Nanobody design against an HPr family phosphocarrier protein

The target was an HPr family phosphocarrier protein, with the sequence: MGILNSKTNSNSDPEDPNSNKVVREFVVGNKLGLHARPAAMFVRIANRYNSEIWVEKDGEEINGKSIMGLMLLAAGCGSRLKVTAIGPDARDAVGDLQELISRKFDEE

The starting nanobody, numbered sequentially along its chain, was: EVQLVESGGGLVQAGESLRLSCAASGSISLINTTGWYRQPPGKQREGVAAISFDGETNYAESVKGRFAISKANAKNTVYLQMNSLRPEDTAVYYCKVVLGDGSYWGQGTQVTVSS

Structure prediction before any mutation:
């Protein structure tokens, strides 16, 4: 089993300079999971970027720029999320979202 | 075991109102989020409204100002008040309840809005 690398987890050759698609998996770490407040924080960051942002859990995919969509995805602590960003600023978008998730949405 | 009972669907004319209900029974805790999805004919299922454990609500842009989600004082019942209905609101509406170990779906109730 290879190590997941967020920098190279795109759907194409990691050396493809023309790829504007970034795919990265995250684990939700805060106790209350992806409730209204973390969903709003996620969307606030996502809306800074022009890229499309999609979030998938257990085969259900929603628009990462939708607070209601994230809330109804209802990812609890320990959930695996696949984040796909598509666009010219996709790498920066995923990087900022990674930072947010790594600090547990500033929650316990 | 958790059982969800949806009701309130039907056929209405554009501009009219419907109220959907979702009653959860059994040993249940509304730990995370409850809400409504809908599946229009030939389209993918989409979220409509959500209410979190602390009472905060959120809505799809297409229904803001027309739909209102609420919880009954009696525990484990969620309502969706649908006002000013439009033909594009036609869909099967599903209640979703999210608990710590997974999520549960109702069987769906049909809402049809004729012009």
């Amino acid at each position: 089993m290879g190590i997941l690398n967020s920098k190279t987890n795109s759907n194409s050759d990691p050396e493809d300079p023309n790829s504007n698609k970034v795919v990265r998996e995250f684990v939700v770490g805060n106790k209350l999971g992806l409730h209204a407040r973390p969903a709003a924080m996620f969307v606030r960051i996502a809306n800074r970027y022009n890229s499309e942002i999609w979030v998938e859990k257990d085969g259900e995919e929603i628009n990462g720029k939708s607070i209601m969509g994230l809330m109804l995805l209802a990812a609890g602590c320990g959930s695996r999320l696949k984040v796909t960003a598509i666009g010219p600023d996709a790498r920066d978008a995923v990087g900022d979202l990674q930072e947010l998730i790594s600090r547990k949405f500033d929650e316990e | 075991e958790v059982q969800l009972v949806e009701s309130g669907g039907g056929l209405v004319q554009a501009g009219e109102s419907l109220r959907l209900s979702c009653a959860a029974s059994g040993s249940i805790s509304l730990i995370n989020t409850t809400g409504w999805y809908r599946q229009p004919p030939g389209k993918q299922r989409e979220g409509v409204a959500a209410i979190s454990f602390d009472g905060e609500t959120n809505y799809a842009e297409s229904v803001k100002g027309r739909f209102a989600i609420s919880k009954a004082n009696a525990k484990n019942t969620v309502y969706l008040q649908m006002n000013s209905l439009r033909p594009e609101d036609t869909a099967v509406y599903y209640c979703k309840v999210v608990l710590g170990d997974g999520s549960y779906w109702g069987q769906g109730t049909q809402v049809t809005v004729s012009s």

All structures and binding outcomes here were computed from models of the complex, and none was measured.

The first variant changed K to F at position 96, in CDR3, and ranked lower than the starting design, the initial baseline. The lysine had formed a salt bridge with target E60 and a hydrogen bond to the backbone of target L72. Phenylalanine can do neither, which may be why no reliable binding pose emerged.

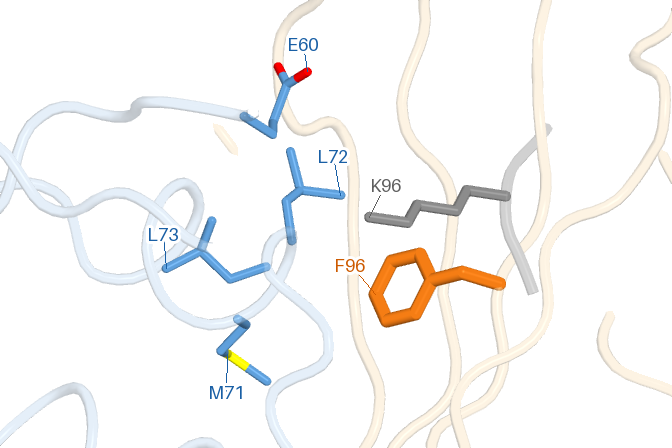
K to F at position 96 near target E60 and L72, with the old side chain gray, the new one orange and target residues blue. The close-ups each come from a single predicted structure, whose polar contacts are dashed; the text follows the consensus of the predictions, so the two can differ.

Two mutations, N to E at position 58 in CDR2 and D to A at position 101 in CDR3, together came out ahead in the prediction. The longer E58 kept the packing against target I67 and M68 and also reached M71, while position 101 had no stable contact before or after. Binder T33 gained target L72 and binder A50 gained M68, although binder Y37 lost its hydrogen bond to target E60. Fuller coverage of these hydrophobic residues may have helped, but neither mutation was isolated. Both entered the baseline.

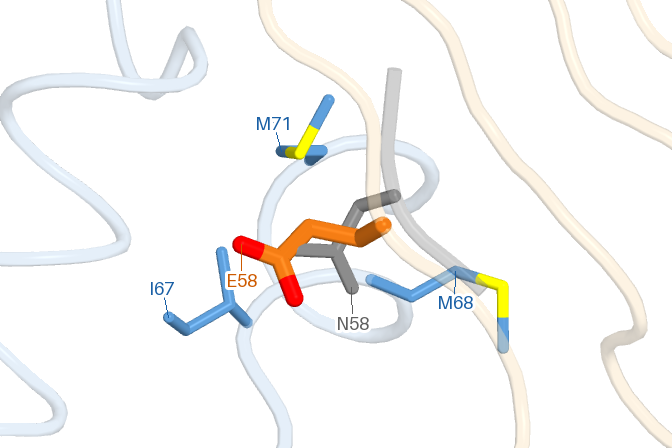
N to E at position 58, with target I67, M68 and M71.

Changing S to R at position 52, in CDR2, was predicted to make binding far worse. The serine had only grazed target A36 and M71, and with arginine there was no credible pose. A long, charged side chain probably did not fit there.

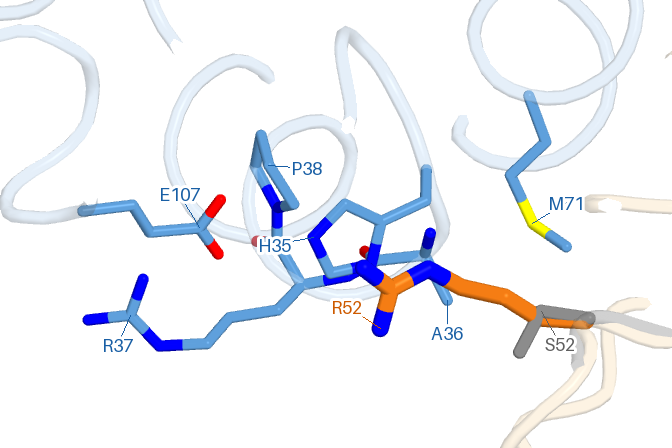
S to R at position 52, overlaid on the earlier pose near target A36, R37 and M71.

A CDR2 variant with I to Y at position 51 and D to G at position 54 ranked worse. Position 51 still just brushed target M71, and position 54 still held no lasting contact. Binder S52 gained packing and a hydrogen bond at target A36, and the Y37 bond to target E60 returned. However, binder A50, F53 and V98 lost their packing on target M68, H35 and L72, respectively, which apparently mattered more.

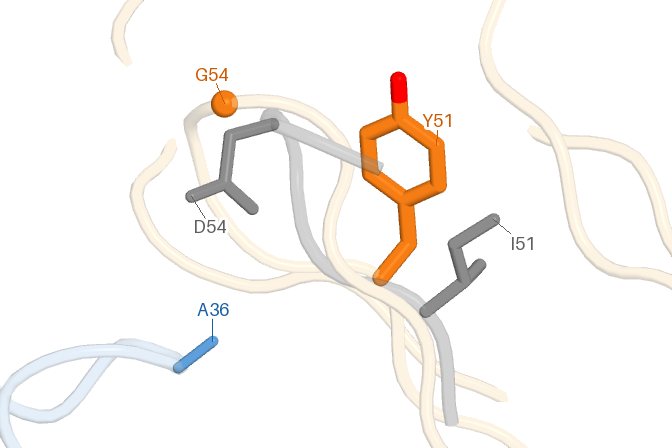
I to Y at position 51 and D to G at position 54, with target A36.

The predicted effect was positive for S to A at position 29, in CDR1, combined with E to Y at position 56, in CDR2. Neither residue at 29 engaged the target steadily. E56 had rested on target A36 alone, whereas Y56 also covered I67 and M71, though binder F53 let go of target L32. An aromatic ring suits such nonpolar neighbors better than a carboxylate, making it the likelier contributor, although it was not tested alone. Both mutations were carried forward.

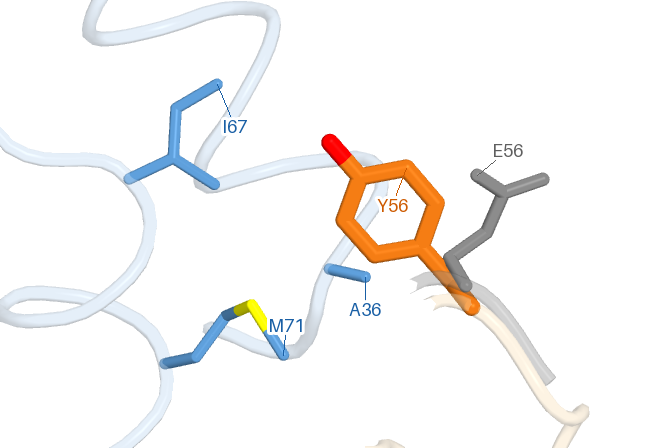
E to Y at position 56, with target A36, I67 and M71.

In CDR1, T to S at position 33 with G to D at position 35 ranked far lower. T33 had packed against target M71 and L72, G35 had lain at the edge of L72, and the variant gave no dependable pose. Losing a methyl group, placing a charge beside a leucine, or both could have been responsible.

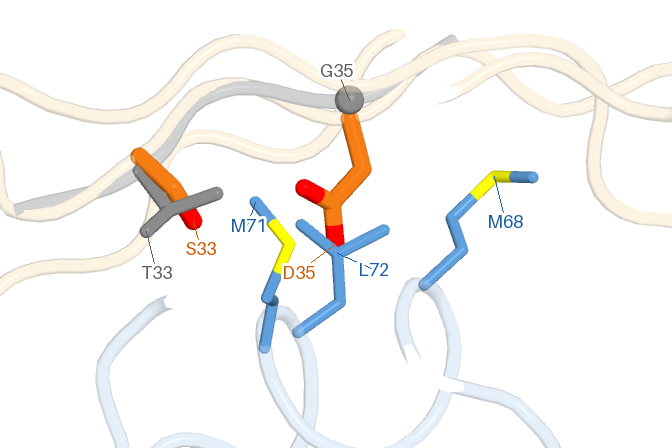
T to S at position 33 and G to D at position 35, overlaid on the earlier pose with target M68, M71 and L72.

A CDR3 variant carrying G to L at position 102 and S to R at position 103 ranked about level with the baseline and was not kept. Both original residues had skimmed target A74, as did L102. R103 packed on A74, formed a salt bridge with target E60 and bonded to the target L73 backbone, and binder K96 gained packing on L72. The arginine also approached target K57, so repulsion between like charges may have offset these gains.

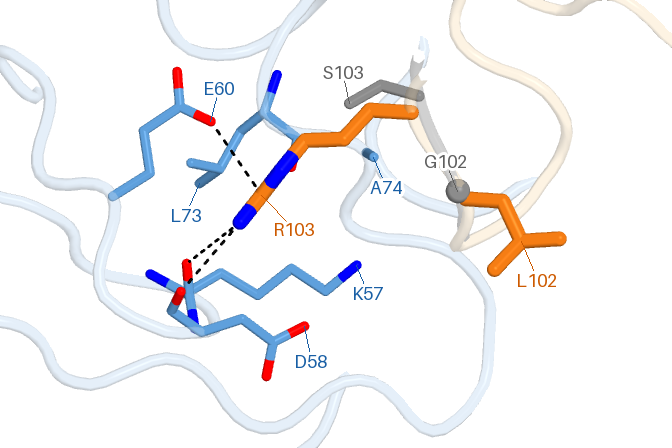
G to L at position 102 and S to R at position 103, with target K57, E60, L73 and A74.

On its own, T to V at position 33 was predicted to bind worse. Valine kept target M71 but traded L72 for H35, while binder F53 regained target L32. Since valine is about the size of threonine, with a methyl in place of the hydroxyl, greater hydrophobicity alone did not seem to be what this site needed.

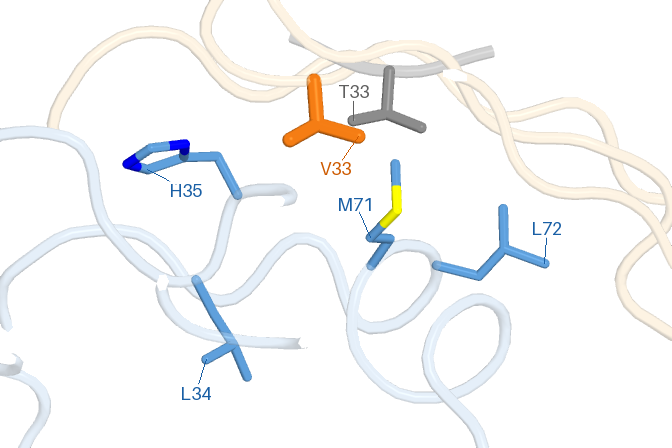
T to V at position 33, with target H35, M71 and L72.

Pairing E to M at position 58 with S to T at position 103 put the design far behind in the prediction. M58 added target M71 to I67 and M68, and T103 formed a hydrogen bond to target K57. Despite these and other gains, binder T33 and V98 came off target L72, and binder A50 shifted from M68 to M71. The thinner packing around L72 was a plausible cause.

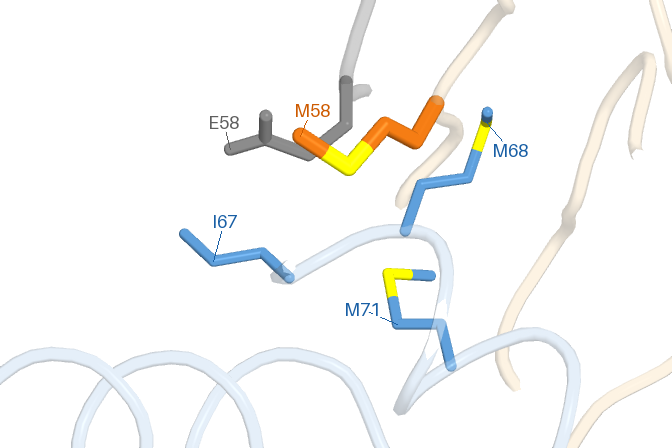
E to M at position 58, with target I67, M68 and M71.

The variant with G to I at position 35 and K to Y at position 96 ranked far worse. No trustworthy pose was found. Tyrosine removed the charge that paired with target E60, and isoleucine added bulk beside target L72. Either could have disturbed binding, though the earlier phenylalanine variant suggested that replacing K96 was costly in itself.

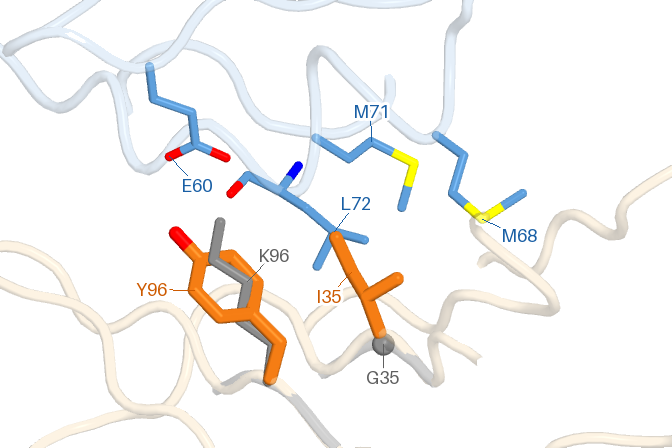
G to I at position 35 and K to Y at position 96, overlaid on the earlier pose with target E60, M68 and L72.

For A to M at position 50, in CDR2, the predicted effect was strongly negative. Methionine kept the alanine's contacts with target M68 and L72 and added M71, but a hydrogen bond from the binder A101 backbone to target K57 disappeared. The larger side chain may have wedged the surfaces apart, even while touching more of the target.

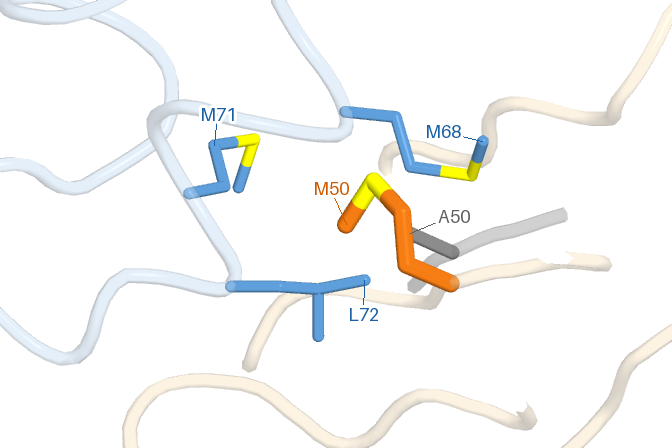
A to M at position 50, with target M68, M71 and L72.

Mutating F to H at position 53, in CDR2, along with E to D at position 58 gave a far lower ranking. Histidine lost the phenylalanine's packing on target H35. The shorter D58 bonded to the backbone of target I67 and M68 but no longer packed on I67, and the bond from binder A101 to target K57 was lost. The new polar contacts seemingly did not repay these losses.

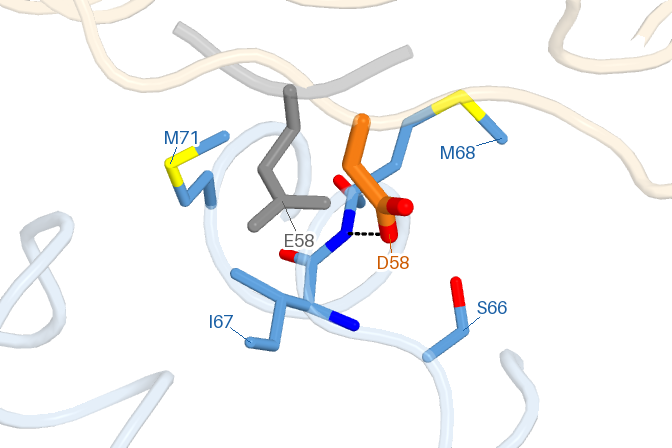
E to D at position 58, with target S66, I67, M68 and M71.

When T to V at position 33 was combined with S to A at position 103, predicted binding was far worse. V33 stayed on target M71 and L72, and A103 still grazed A74, but the pose moved. Binder A50, Y56 and E58 lost target L72, M71 and I67, respectively, while E58 found a hydrogen bond to target S66. Valine alone had cost less, so losing the serine probably added to the penalty.

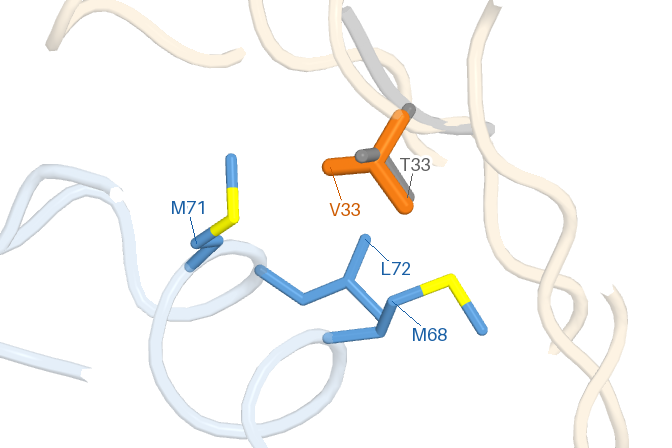
T to V at position 33, with the old binder overlaid on the new pose beside target M68, M71 and L72.

F to Y at position 53 with E to W at position 58 came out behind in the prediction. Y53 made only glancing contact with target L32 and H35, and W58 packed on the same I67 and M68 as the glutamate. Binder Y37 and K96 gained packing, but A50 lost target L72 and A101 lost its bond to target K57. The added bulk may have unsettled the fit.

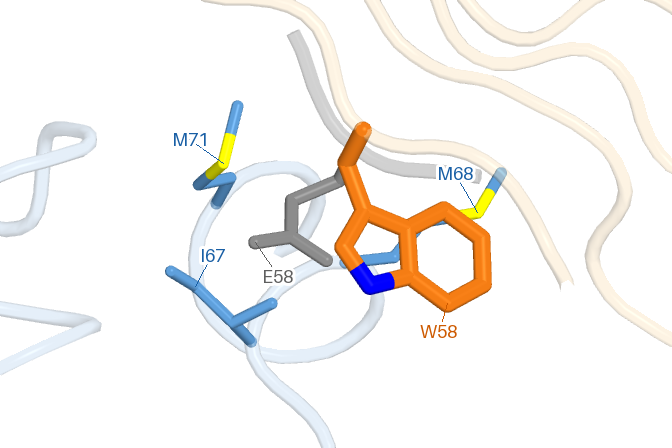
E to W at position 58, with target I67, M68 and M71.

The mutation A to V at position 101 left the ranking essentially unchanged and was not adopted. Valine preserved the hydrogen bond to target K57 and added packing on target G76. That bond used the binder's backbone, which could explain why this modest side-chain change was tolerated.

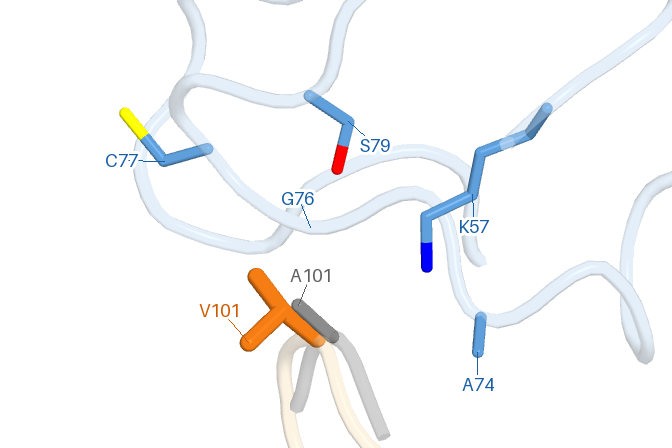
A to V at position 101, with target K57, A74 and G76.

Replacing F with V at position 53 lowered the ranking. Phenylalanine had lain against target H35, whereas valine made no persistent contact. This single mutation suggested that the reach and flat face of the ring were useful there.

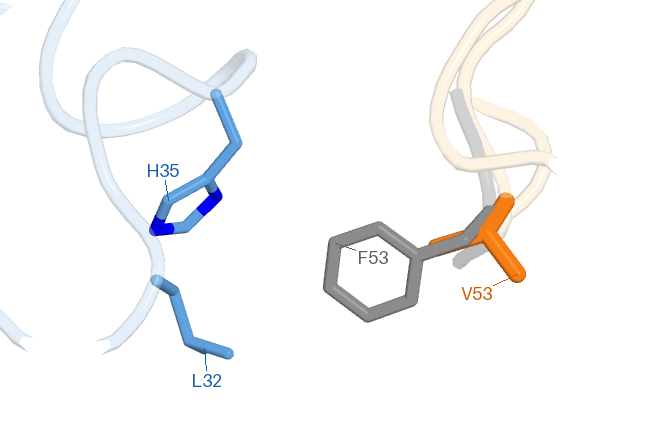
F to V at position 53, with target L32 and H35.

A variant with I to L at position 51 and A to T at position 101 was predicted to bind worse. L51 remained at the fringe of target M71, and T101 lost the backbone bond to target K57. Binder T33 and V98 left target L72, and A50 moved from M68 to M71. Binder Y37 regained its bond to target E60, which again did not appear to compensate for poorer packing.

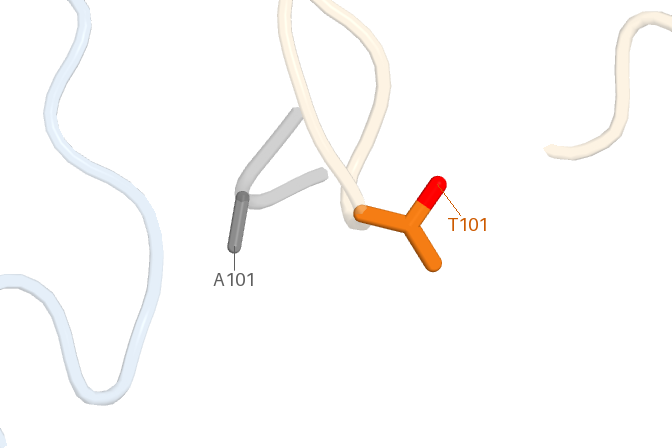
A to T at position 101, with the old binder overlaid on the new pose and no target residue near enough to draw.

T to L at position 33 ranked far below the baseline. Leucine reached target M68 as well as M71 and L72, but the binder shifted. A50 lost target M68 and L72, and F53 lost H35, while Y37 engaged target E60 and E58 bonded to target S66. The bigger side chain probably displaced its neighbors from the surface.

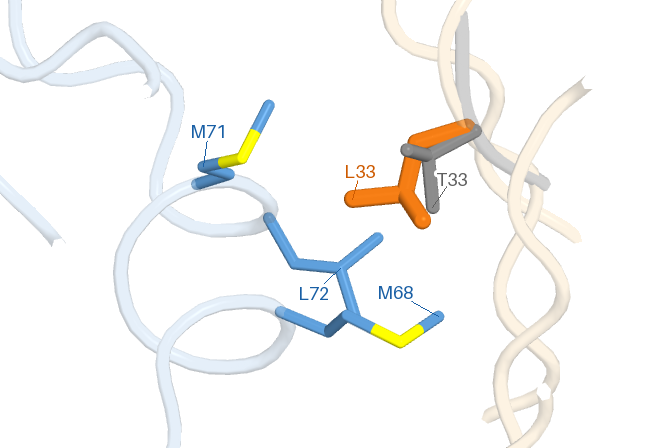
T to L at position 33, with the old binder overlaid on the new pose beside target M68, M71 and L72.

With G to D at position 102, the design was predicted to bind better and became the baseline. Aspartate, like glycine, only brushed target A74. Binder K96 gained packing on target L72, but that had also happened in variants that did not improve, so the contacts did not explain the gain.

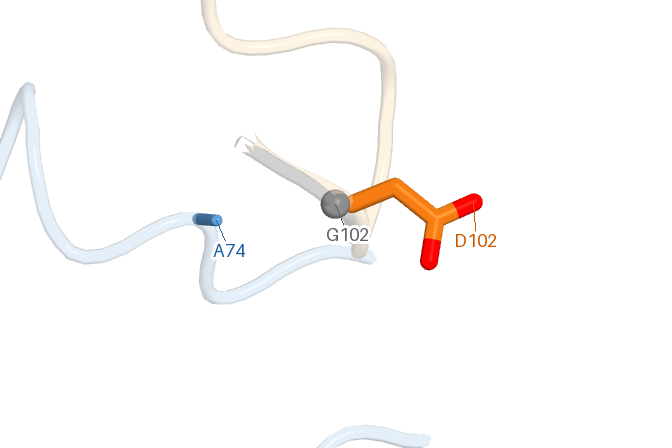
G to D at position 102, with target A74.

This was the best design overall, ranking far above the start with a confidently predicted interface. It carried A29, Y56, E58, A101 and D102, and its sequence was: EVQLVESGGGLVQAGESLRLSCAASGSIALINTTGWYRQPPGKQREGVAAISFDGYTEYAESVKGRFAISKANAKNTVYLQMNSLRPEDTAVYYCKVVLGADSYWGQGTQVTVSS

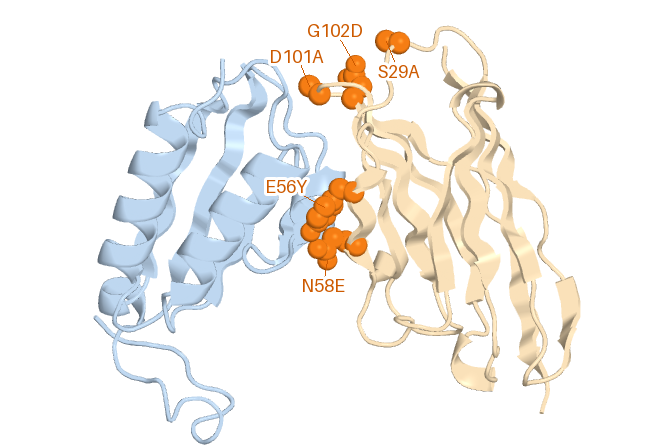
The final complex, with the target pale blue, the binder pale orange and side chains that differ from the start as orange spheres.

The predictions favored a binder that fitted closely over the target's helical, hydrophobic I67, M68, M71 and L72. That meant a small alanine at 50 and threonine at 33, with binder Y37 and V98 also against L72. The best design further placed tyrosine at 56 over target A36 and M71, glutamate at 58 against target I67, and phenylalanine at 53 on target H35. On the polar side, the predictions favored lysine at 96 for target E60 and the L72 backbone, and a backbone bond from position 101 to target K57, which alanine and valine both allowed. Aspartate was preferred to glycine at 102 for reasons that remained unclear.

The predictions disfavored extra bulk at 33 and 50, valine at 33 or 53, arginine at 52 and aromatic replacements for K96. Substitutions at G35 also fared badly, though only in combination. Across the variants, added contacts generally did not improve predicted binding when they came at the expense of the packing around target M68 and L72.